The target was a DUF2695 domain-containing protein from Pseudomonadota, and the binder was a nanobody. The site lay across helices and adjoining loops, on a surface that mixed acidic side chains, small hydroxyl groups and nonpolar patches.

Target sequence: MKTALGSRVAFMKTEDRNRKNAWKAQQRQEAQSAFPLSNVLLESLFQSVETRVENEGCDHTYRFTSGWLSDHQLASTPVLDWLAEHGGFCDCEVVANARDHWEQNK

Starting nanobody sequence: QVQLVESGGGLVQPGGSLRLSCAASGFTFSDYIMNWYRQVPGQGLEWVTSILPSGRTRYADSVKGRFTVSRDNPKSTVSLQMNSLKPEDTGVYYCMAYNVANGDDRHWGQGTQVTVSS

The predicted pose of the binder on its target:
């Protein structure tokens, strides 16, 4: 009785952990499928924008983000929409919010 | 020749409404992020709201729920509906546009005065 109850409780904890892990994996996969650029390019974008914000400050626009996209001959609108969806409406928010979303799901 | 012309400002009592408009010319409007800023007496220039070419919007906390920005890409206009106006909303409201592909490609209007007073 105690062994059977203890095994049922352990089994329920394992199944709950497995369900939570499966849900997290699905959420990450869905997020990854929406990334507008490869992880290599997104890393480069976030690092470049962070450096510019640290050195020159943020003027509450996408100035550095747009510059990076233009330098890489990438279309701005789909990337800016994705950044805005994840809390990045200016260069400092791109580094603070959108990068955090990417780091959690890459 | 790039031009942004704001209109719709005026004197209004607290709790009233105004609708500002910004007419744009001389650039491809759908390539630009449109923004409203205001110069409030005794404070610096304050960002109010932005609207992306896709229609995604963001608002400053101080105006969220009271102000609504919209854009009409075919007519090259952006509008700001201001409801439940407060004396602290008094200021000069500026339309600003910057290119999605080049943030240094930006243009300002001359501003329109909004005064909220009894």
């Amino acid at each position: 009785m105690k062994t059977a109850l203890g095994s049922r409780v352990a089994f329920m904890k394992t199944e709950d952990r497995n369900r939570k892990n499966a849900w997290k994996a699905q959420q990450r996969q869905e997020a990854q499928s929406a990334f507008p650029l490869s992880n290599v390019l997104l890393e480069s974008l976030f690092q470049s924008v962070e450096t510019r914000v640290e050195n020159e400050g943020c003027d509450h626009t996408y100035r550095f983000t747009s510059g990076w996209l233009s330098d890489h001959q990438l279309a701005s609108t789909p990337v800016l929409d994705w950044l805005a969806e994840h809390g990045g409406f200016c260069d400092c928010e791109v580094v603070a919010n959108a990068r955090d979303h990417w780091e959690q799901n890459k | 020749q790039v031009q942004l012309v704001e209109s719709g400002g005026g004197l209004v009592q607290p709790g009233g409404s105004l609708r500002l408009s910004c007419a744009a010319s001389g650039f491809t409007f759908s390539d630009y992020i449109m923004n409203w800023y205001r110069q409030v007496p005794g404070q610096g220039l304050e960002w109010v709201t932005s609207i992306l070419p896709s229609g995604r919007t963001r608002y400053a906390d101080s105006v969220k729920g009271r102000f609504t920005v919209s854009r009409d890409n075919p007519k090259s206009t952006v509008s700001l509906q201001m409801n439940s106006l407060k004396p602290e909303d008094t200021g000069v409201y500026y339309c600003m546009a910057y290119n999605v592909a080049n943030g240094d490609d930006r243009h300002w209007g001359q501003g329109t005065q909004v005064t909220v007073s009894s």

The target's helices contributed Arg63, Ser66, Leu69, Ser70, Ser76, Leu80, Asp81, Ala84, Glu85 and Glu93 to the site, and its loops added Asp59, Thr61, Tyr62, Leu74 and Phe89. Numbering ran sequentially along each chain and followed no antibody convention. All structures and changes in binding described here were computational predictions, not experimental observations. Each step made one replacement in the parent, meaning the best nanobody found up to that point.

The first step put serine in place of Ala101, a CDR3 residue that only grazed the target's Ser66, Ser70 and Ser76. The variant was about level with the parent by the score and was not kept. Its new hydroxyl formed a hydrogen bond to target Ser76, which may merely have repaid the cost of taking polar groups out of water.

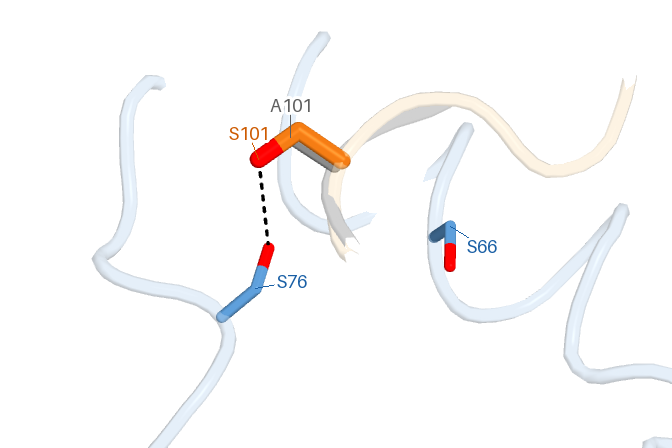
Serine in place of Ala101, with the old side chain in gray, the new one in orange, and target Ser66 and Ser76 in blue. In every panel, a dashed line is a polar contact in that particular model; only those that persist from model to model count as bonds in the text.

Next came phenylalanine in place of Arg58. This CDR2 arginine lay against the target's Phe89 and formed a salt bridge with its Glu93. The replacement was predicted to destabilize the complex greatly, and no reliable binding arrangement emerged. An aromatic ring could in principle pack against another, but it could not pair with a carboxylate, so the lost charge was a likely cause.

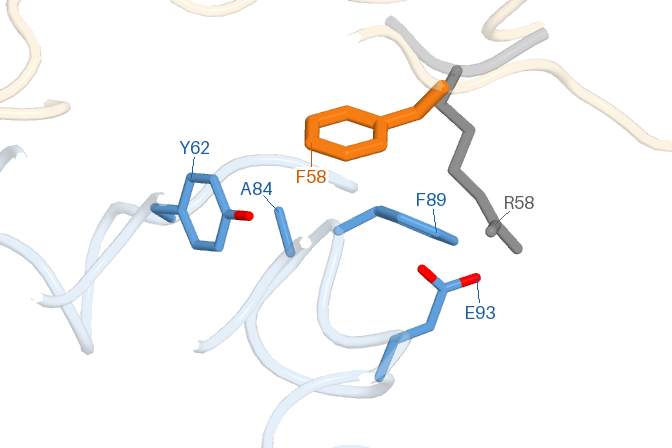
Phenylalanine in place of Arg58, with target Tyr62, Ala84, Phe89 and Glu93.

In CDR3, Tyr98 rested on the target's Thr61 and Tyr62 and hydrogen-bonded to the backbone of the latter. Alanine in place of Tyr98 proved inferior by the score. The methyl group made no lasting contact, and the salt bridge from binder Arg56 to target Glu85 also disappeared. Removing the ring and its hydroxyl probably cost both packing and a directional anchor.

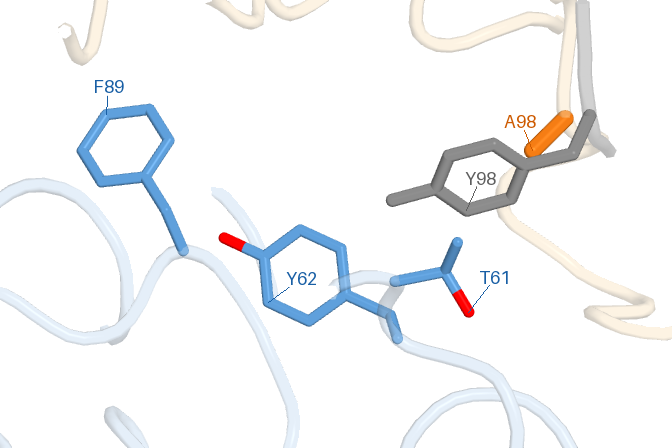
Alanine in place of Tyr98, with target Thr61, Tyr62 and Phe89.

The fourth step introduced arginine in place of Asn102, a CDR3 residue in marginal contact with target Ser66. This was predicted to destabilize the complex. The arginine brushed the same serine and found no acidic partner, so the contacts offered no clear explanation for the loss.

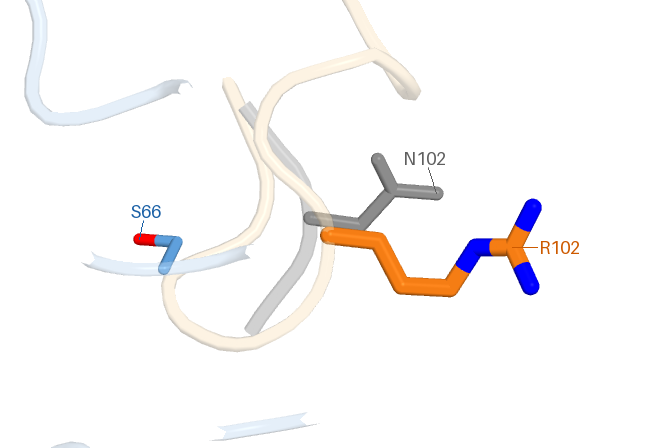
Arginine in place of Asn102, beside target Ser66.

Tyrosine in place of Val100 altered a CDR3 residue that nestled against the target's Ser76 and Leu80 while its backbone hydrogen-bonded to target Ser66 and Ser76. By the score, the variant was far inferior. The tyrosine packed against target Tyr62 and Leu80 and formed a hydrogen bond to target Asp81, which lost its bond to binder Ser54. Binder Arg106 also gained packing against target Thr61. The large ring seemed to have rearranged the interface, making its own contacts at the expense of the existing fit.

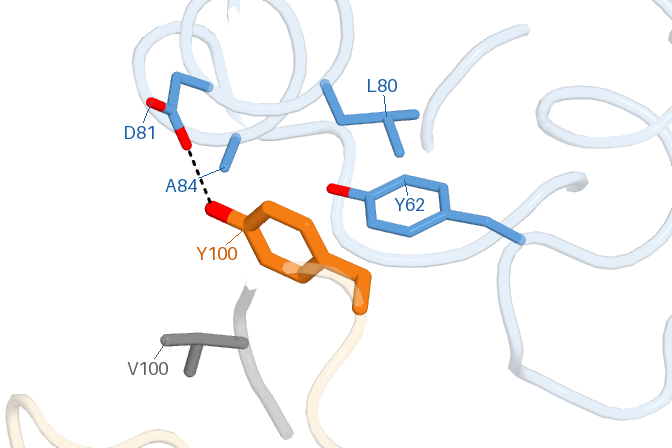
Tyrosine in place of Val100, with the old binder laid onto the new pose and target Tyr62, Leu80, Asp81 and Ala84 drawn.

Asp105, also in CDR3, had no persistent contact with the target. Glutamate in place of Asp105 was predicted to leave the stability of the complex about unchanged, and the parent was retained. The longer side chain likewise found no partner, and an extra methylene with the same charge presumably mattered little there.

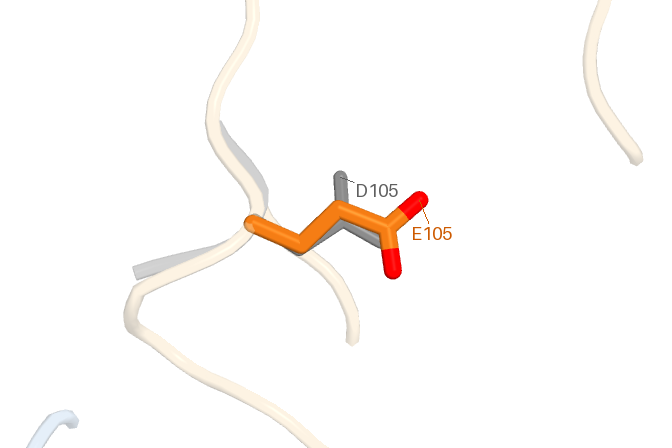
Glutamate in place of Asp105, with no target residue near enough to be drawn.

The following step put glycine in place of Asp104, a CDR3 residue that lightly touched target Arg63. A large destabilization was predicted, and the nanobody could not be placed on the target with confidence. So faint a contact hardly accounted for this. The carboxylate may have attracted the arginine at a distance, or glycine may have made the loop too flexible to hold its binding shape.

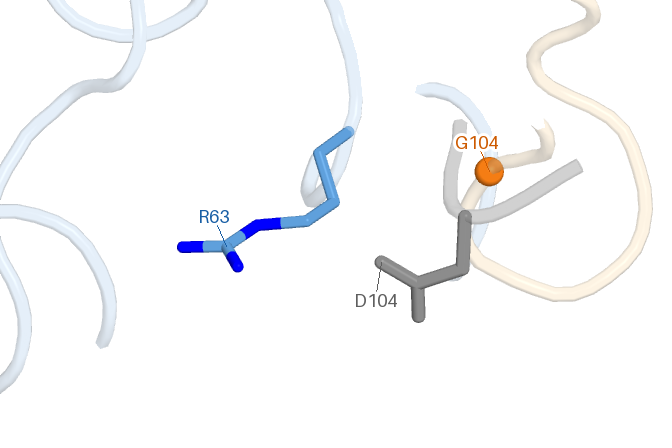
Glycine in place of Asp104, with the variant laid onto the earlier design's pose near target Arg63.

Histidine in place of Asn99 changed a CDR3 residue that just reached target Ser66. The variant was superior by the score and became the parent. The histidine had no steady contact with the target, although binder Arg58 now packed against target Glu93. Direct contacts did not explain the gain, which may have come from an effect on the shape of the loop.

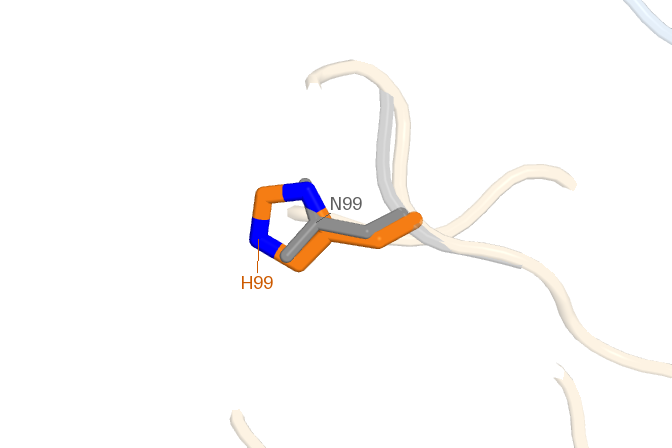
Histidine in place of Asn99, with no target residue near enough to be drawn.

Alanine in place of Tyr98 was then tried in the parent carrying His99, where the tyrosine still lay on target Thr61 and Tyr62 and bonded to the Tyr62 backbone. It was predicted to destabilize the complex severely. Alanine again failed to engage the target. In the nanobody framework, Tyr37 gained a hydrogen bond to the backbone of target Asp59, and Trp47 came against target His60. These contacts suggested a shift in seating that could not make up for the missing tyrosine.

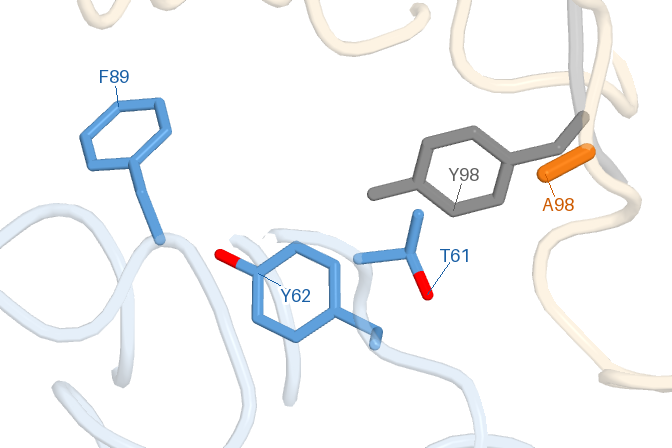
Alanine in place of Tyr98, shown with Thr61, Tyr62 and Phe89 of the target.

Toward the end of CDR3, Arg106 formed a salt bridge with target Asp59 and a hydrogen bond with target Thr61. With asparagine in place of Arg106, the design was far inferior by the score and had no well-defined position on the target. The short, neutral amide could not supply the ion pair and probably could not reach the threonine either.

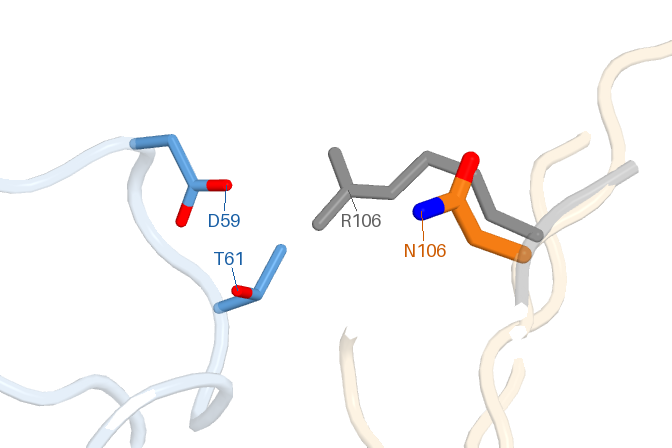
Asparagine in place of Arg106, with target Asp59 and Thr61.

The eleventh step set lysine in place of Gly103, a CDR3 residue whose backbone hydrogen-bonded to target Ser66. The replacement was predicted to destabilize the complex. The backbone bond was gone, and the lysine lay against target Arg63. Bringing positive charges together was a plausible penalty, as was adding a side chain where the loop may have relied on glycine's wider range of backbone angles.

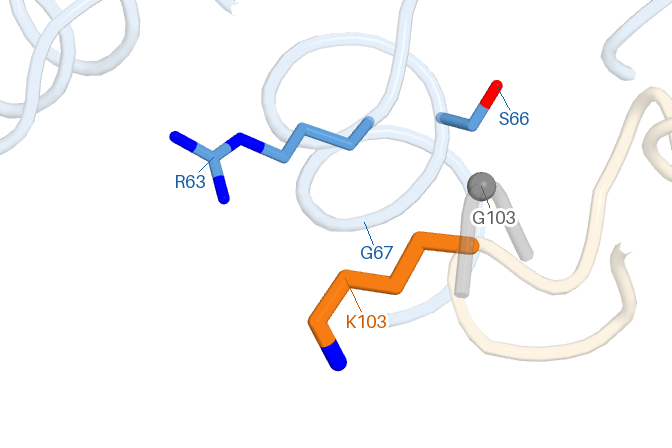
Lysine in place of Gly103, with target Arg63, Ser66 and Gly67.

Leucine in place of Ala101 returned to the CDR3 alanine that skimmed the target's Ser66, Ser70 and Ser76. This was predicted to stabilize the complex, and Leu101 was carried forward with His99. The leucine packed against target Leu69, Ser70 and Ser76. Elsewhere, binder Asp104 gained a salt bridge with target Arg63, while binder Arg58 gave up its packing against target Glu93. The larger nonpolar side chain probably buried a patch around target Leu69 that neither alanine nor serine could reach.

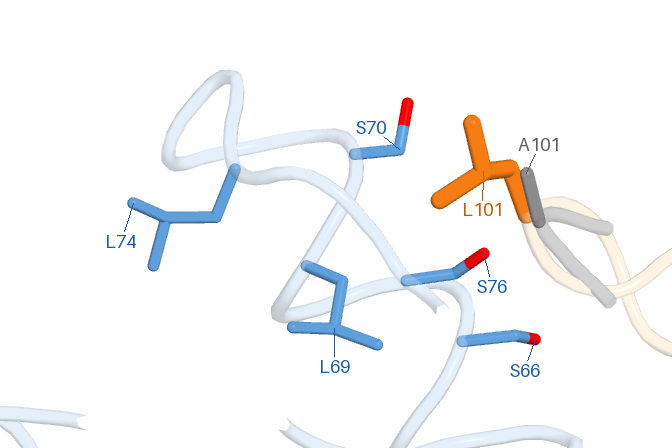
Leucine in place of Ala101, with target Ser66, Leu69, Ser70, Leu74 and Ser76.

In CDR2, Leu52 sat against the target's Leu80 and Phe89. Arginine in place of Leu52 was inferior by a wide margin in the score, and the modelled complex was too uncertain for contacts to be assigned. Although acidic target residues lay nearby, the leucine's immediate partners were hydrophobic. A long, charged side chain was probably costly to fit and to strip of water among them.

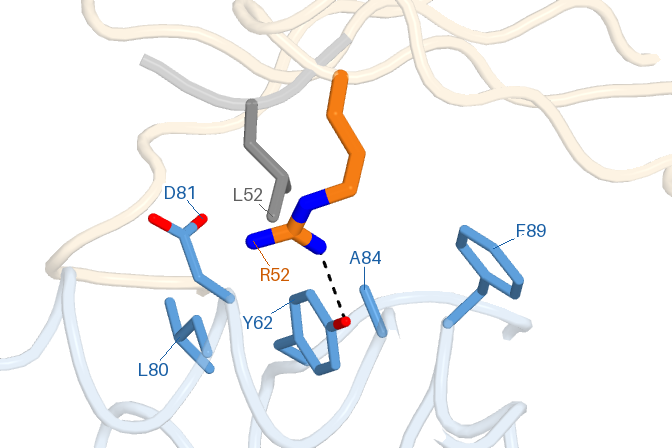
Arginine in place of Leu52, with target Tyr62, Leu80, Asp81, Ala84 and Phe89.

Histidine in place of Arg106 revisited the CDR3 link to target Asp59 and Thr61. The complex was predicted to be strongly destabilized, and no dependable pose was found. Histidine, like asparagine, offered hydrogen-bonding groups on a shorter side chain, and it would be mostly uncharged near neutral pH. Together these replacements suggested that the position needed arginine's reach, its charge, or both.

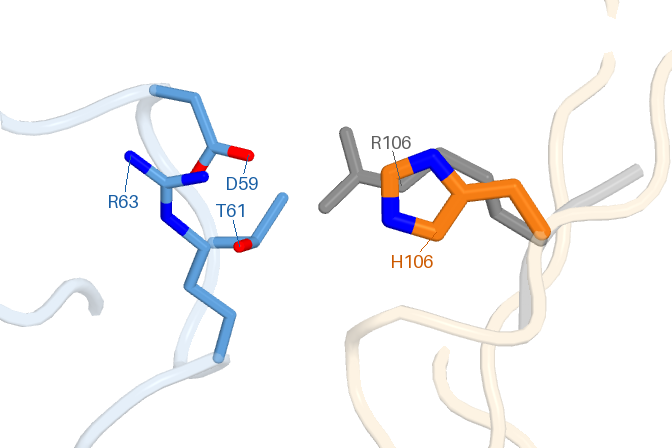
Histidine in place of Arg106, with target Asp59, Thr61 and Arg63.

The next step put glutamate in place of Leu101, the CDR3 side chain covering target Leu69, Ser70 and Ser76. The result was far inferior by the score. Glutamate made only glancing contact with target Ser66, Ser70 and Ser76. The backbone of binder Val100 gained a hydrogen bond to target Ser76, but the salt bridge between binder Asp104 and target Arg63 was lost. Since glutamate was of similar bulk, leucine's advantage appeared to depend on its nonpolar character as well as its size.

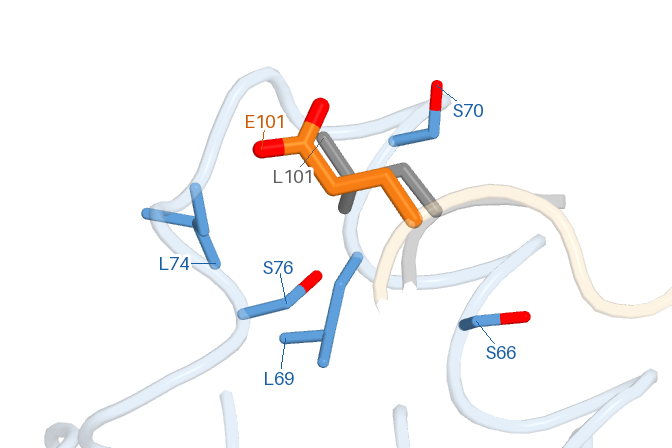
Glutamate in place of Leu101, with target Ser66, Leu69, Ser70, Leu74 and Ser76.

Leucine in place of His99 followed, at a CDR3 position that in this parent scarcely met target Ser66. It was predicted to destabilize the complex greatly, leaving no trustworthy binding geometry. Contacts with the target again explained little. The flat, polar groups of asparagine and histidine may have supported a loop conformation that a branched hydrocarbon could not.

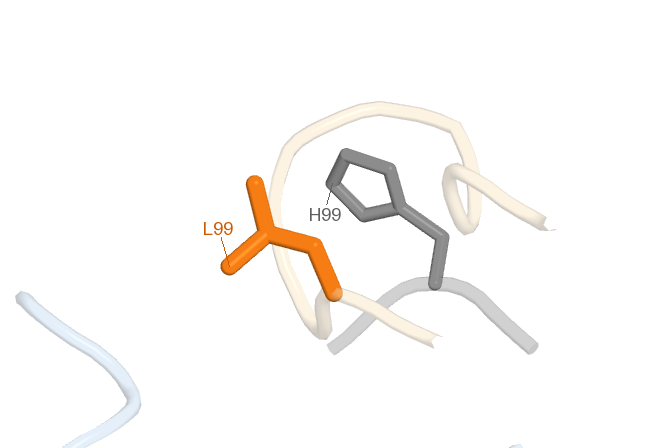
Leucine in place of His99, with no target residue near enough to be drawn.

In CDR1, Ile33 leaned on target Tyr62, and leucine in place of Ile33 moved the branch point of that side chain. The variant was far inferior by the score. Leucine still touched the tyrosine, but packing was lost between binder Leu52 and target Phe89, and between binder Asp104 and target Arg63. A small difference in shape may have shifted the seating of the other loops, even with size and hydrophobicity conserved.

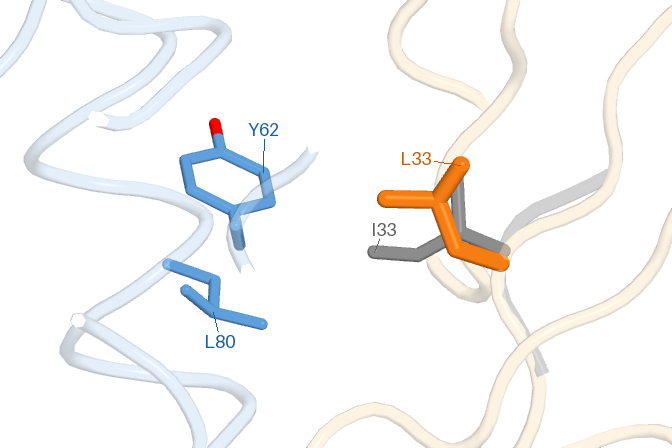
Leucine in place of Ile33, with target Tyr62 and Leu80.

Another step put tryptophan in place of Val100, the CDR3 residue lying against target Ser76 and Leu80. A severe destabilization was predicted. The indole spread over target Ala75, Ser76, Thr77 and Leu80, while binder Leu101 left target Leu69 and Ser70 for Ala75. Binder Arg56 also ceased to pack against target Asp81. As with tyrosine, the bulky ring appeared to gain its own contacts by displacing more useful ones.

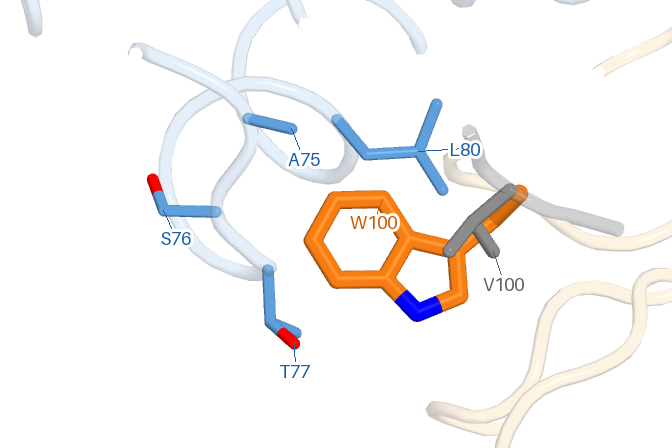
Tryptophan in place of Val100, with target Ala75, Ser76, Thr77 and Leu80.

Threonine in place of Val100 exchanged a methyl group for a hydroxyl at the same contact with target Ser76 and Leu80. This replacement was predicted to stabilize the complex and was kept. Threonine hydrogen-bonded to the serine and still packed against the leucine. It probably suited this partly polar, partly nonpolar spot because it offered a matching group to each neighbor while preserving valine's compact, branched shape.

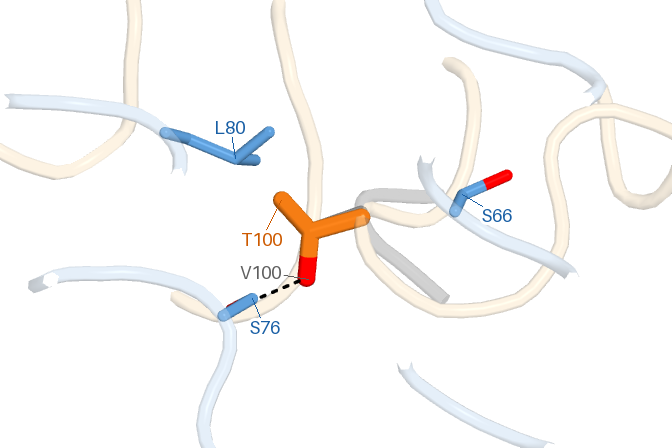
Threonine in place of Val100, with target Ser66, Ser76 and Leu80.

The best design thus carried histidine in place of Asn99, threonine in place of Val100 and leucine in place of Ala101, all adjacent in CDR3. It was far superior to the starting nanobody by the score, and its interface was predicted with confidence.

Final nanobody sequence: QVQLVESGGGLVQPGGSLRLSCAASGFTFSDYIMNWYRQVPGQGLEWVTSILPSGRTRYADSVKGRFTVSRDNPKSTVSLQMNSLKPEDTGVYYCMAYHTLNGDDRHWGQGTQVTVSS

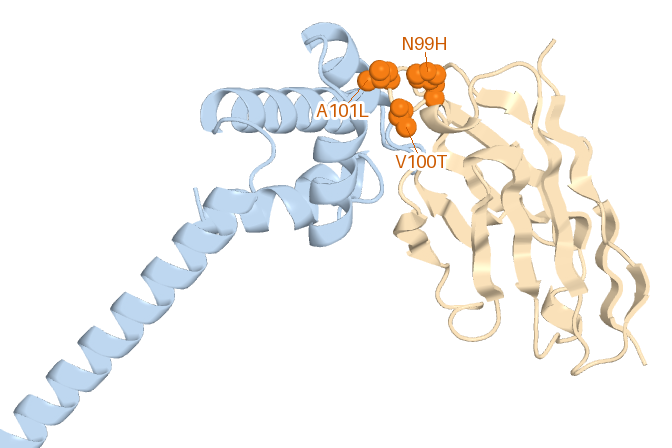
The whole final complex, with the target in pale blue, the binder in pale orange, and the side chains that differ from the start as orange spheres.

Overall, the predictions favored a binder that met this target's charged groups with well-placed opposite charges. Binder Arg106 paired with target Asp59 and binder Arg58 with target Glu93, and neither tolerated the replacements tried. The same held for binder Asp104, which paired with target Arg63. Binder Arg56 bridged to target Asp81 and Glu85, and binder Ser54 hydrogen-bonded to that aspartate, although neither position was varied. The nonpolar contacts favored particular shapes: tyrosine at binder position 98 against target Thr61 and Tyr62, isoleucine at position 33 against the same target tyrosine, and leucine at position 52 against target Leu80.

Within CDR3, the predictions favored histidine at position 99, perhaps for the loop's shape, and glycine at position 103, whose backbone bonded to target Ser66. Position 100 did best with a small, branched side chain bearing a hydroxyl for target Ser76, and position 101 with a hydrophobic one long enough to reach target Leu69. The changes to avoid were large rings at binder position 100, charge at positions 52 and 101, long basic side chains at 102 and 103, leucine at 33 or 99, and removal of Tyr98 or of the charged anchors. A new contact was favored when its chemistry matched the local surface and it left the surrounding fit largely intact.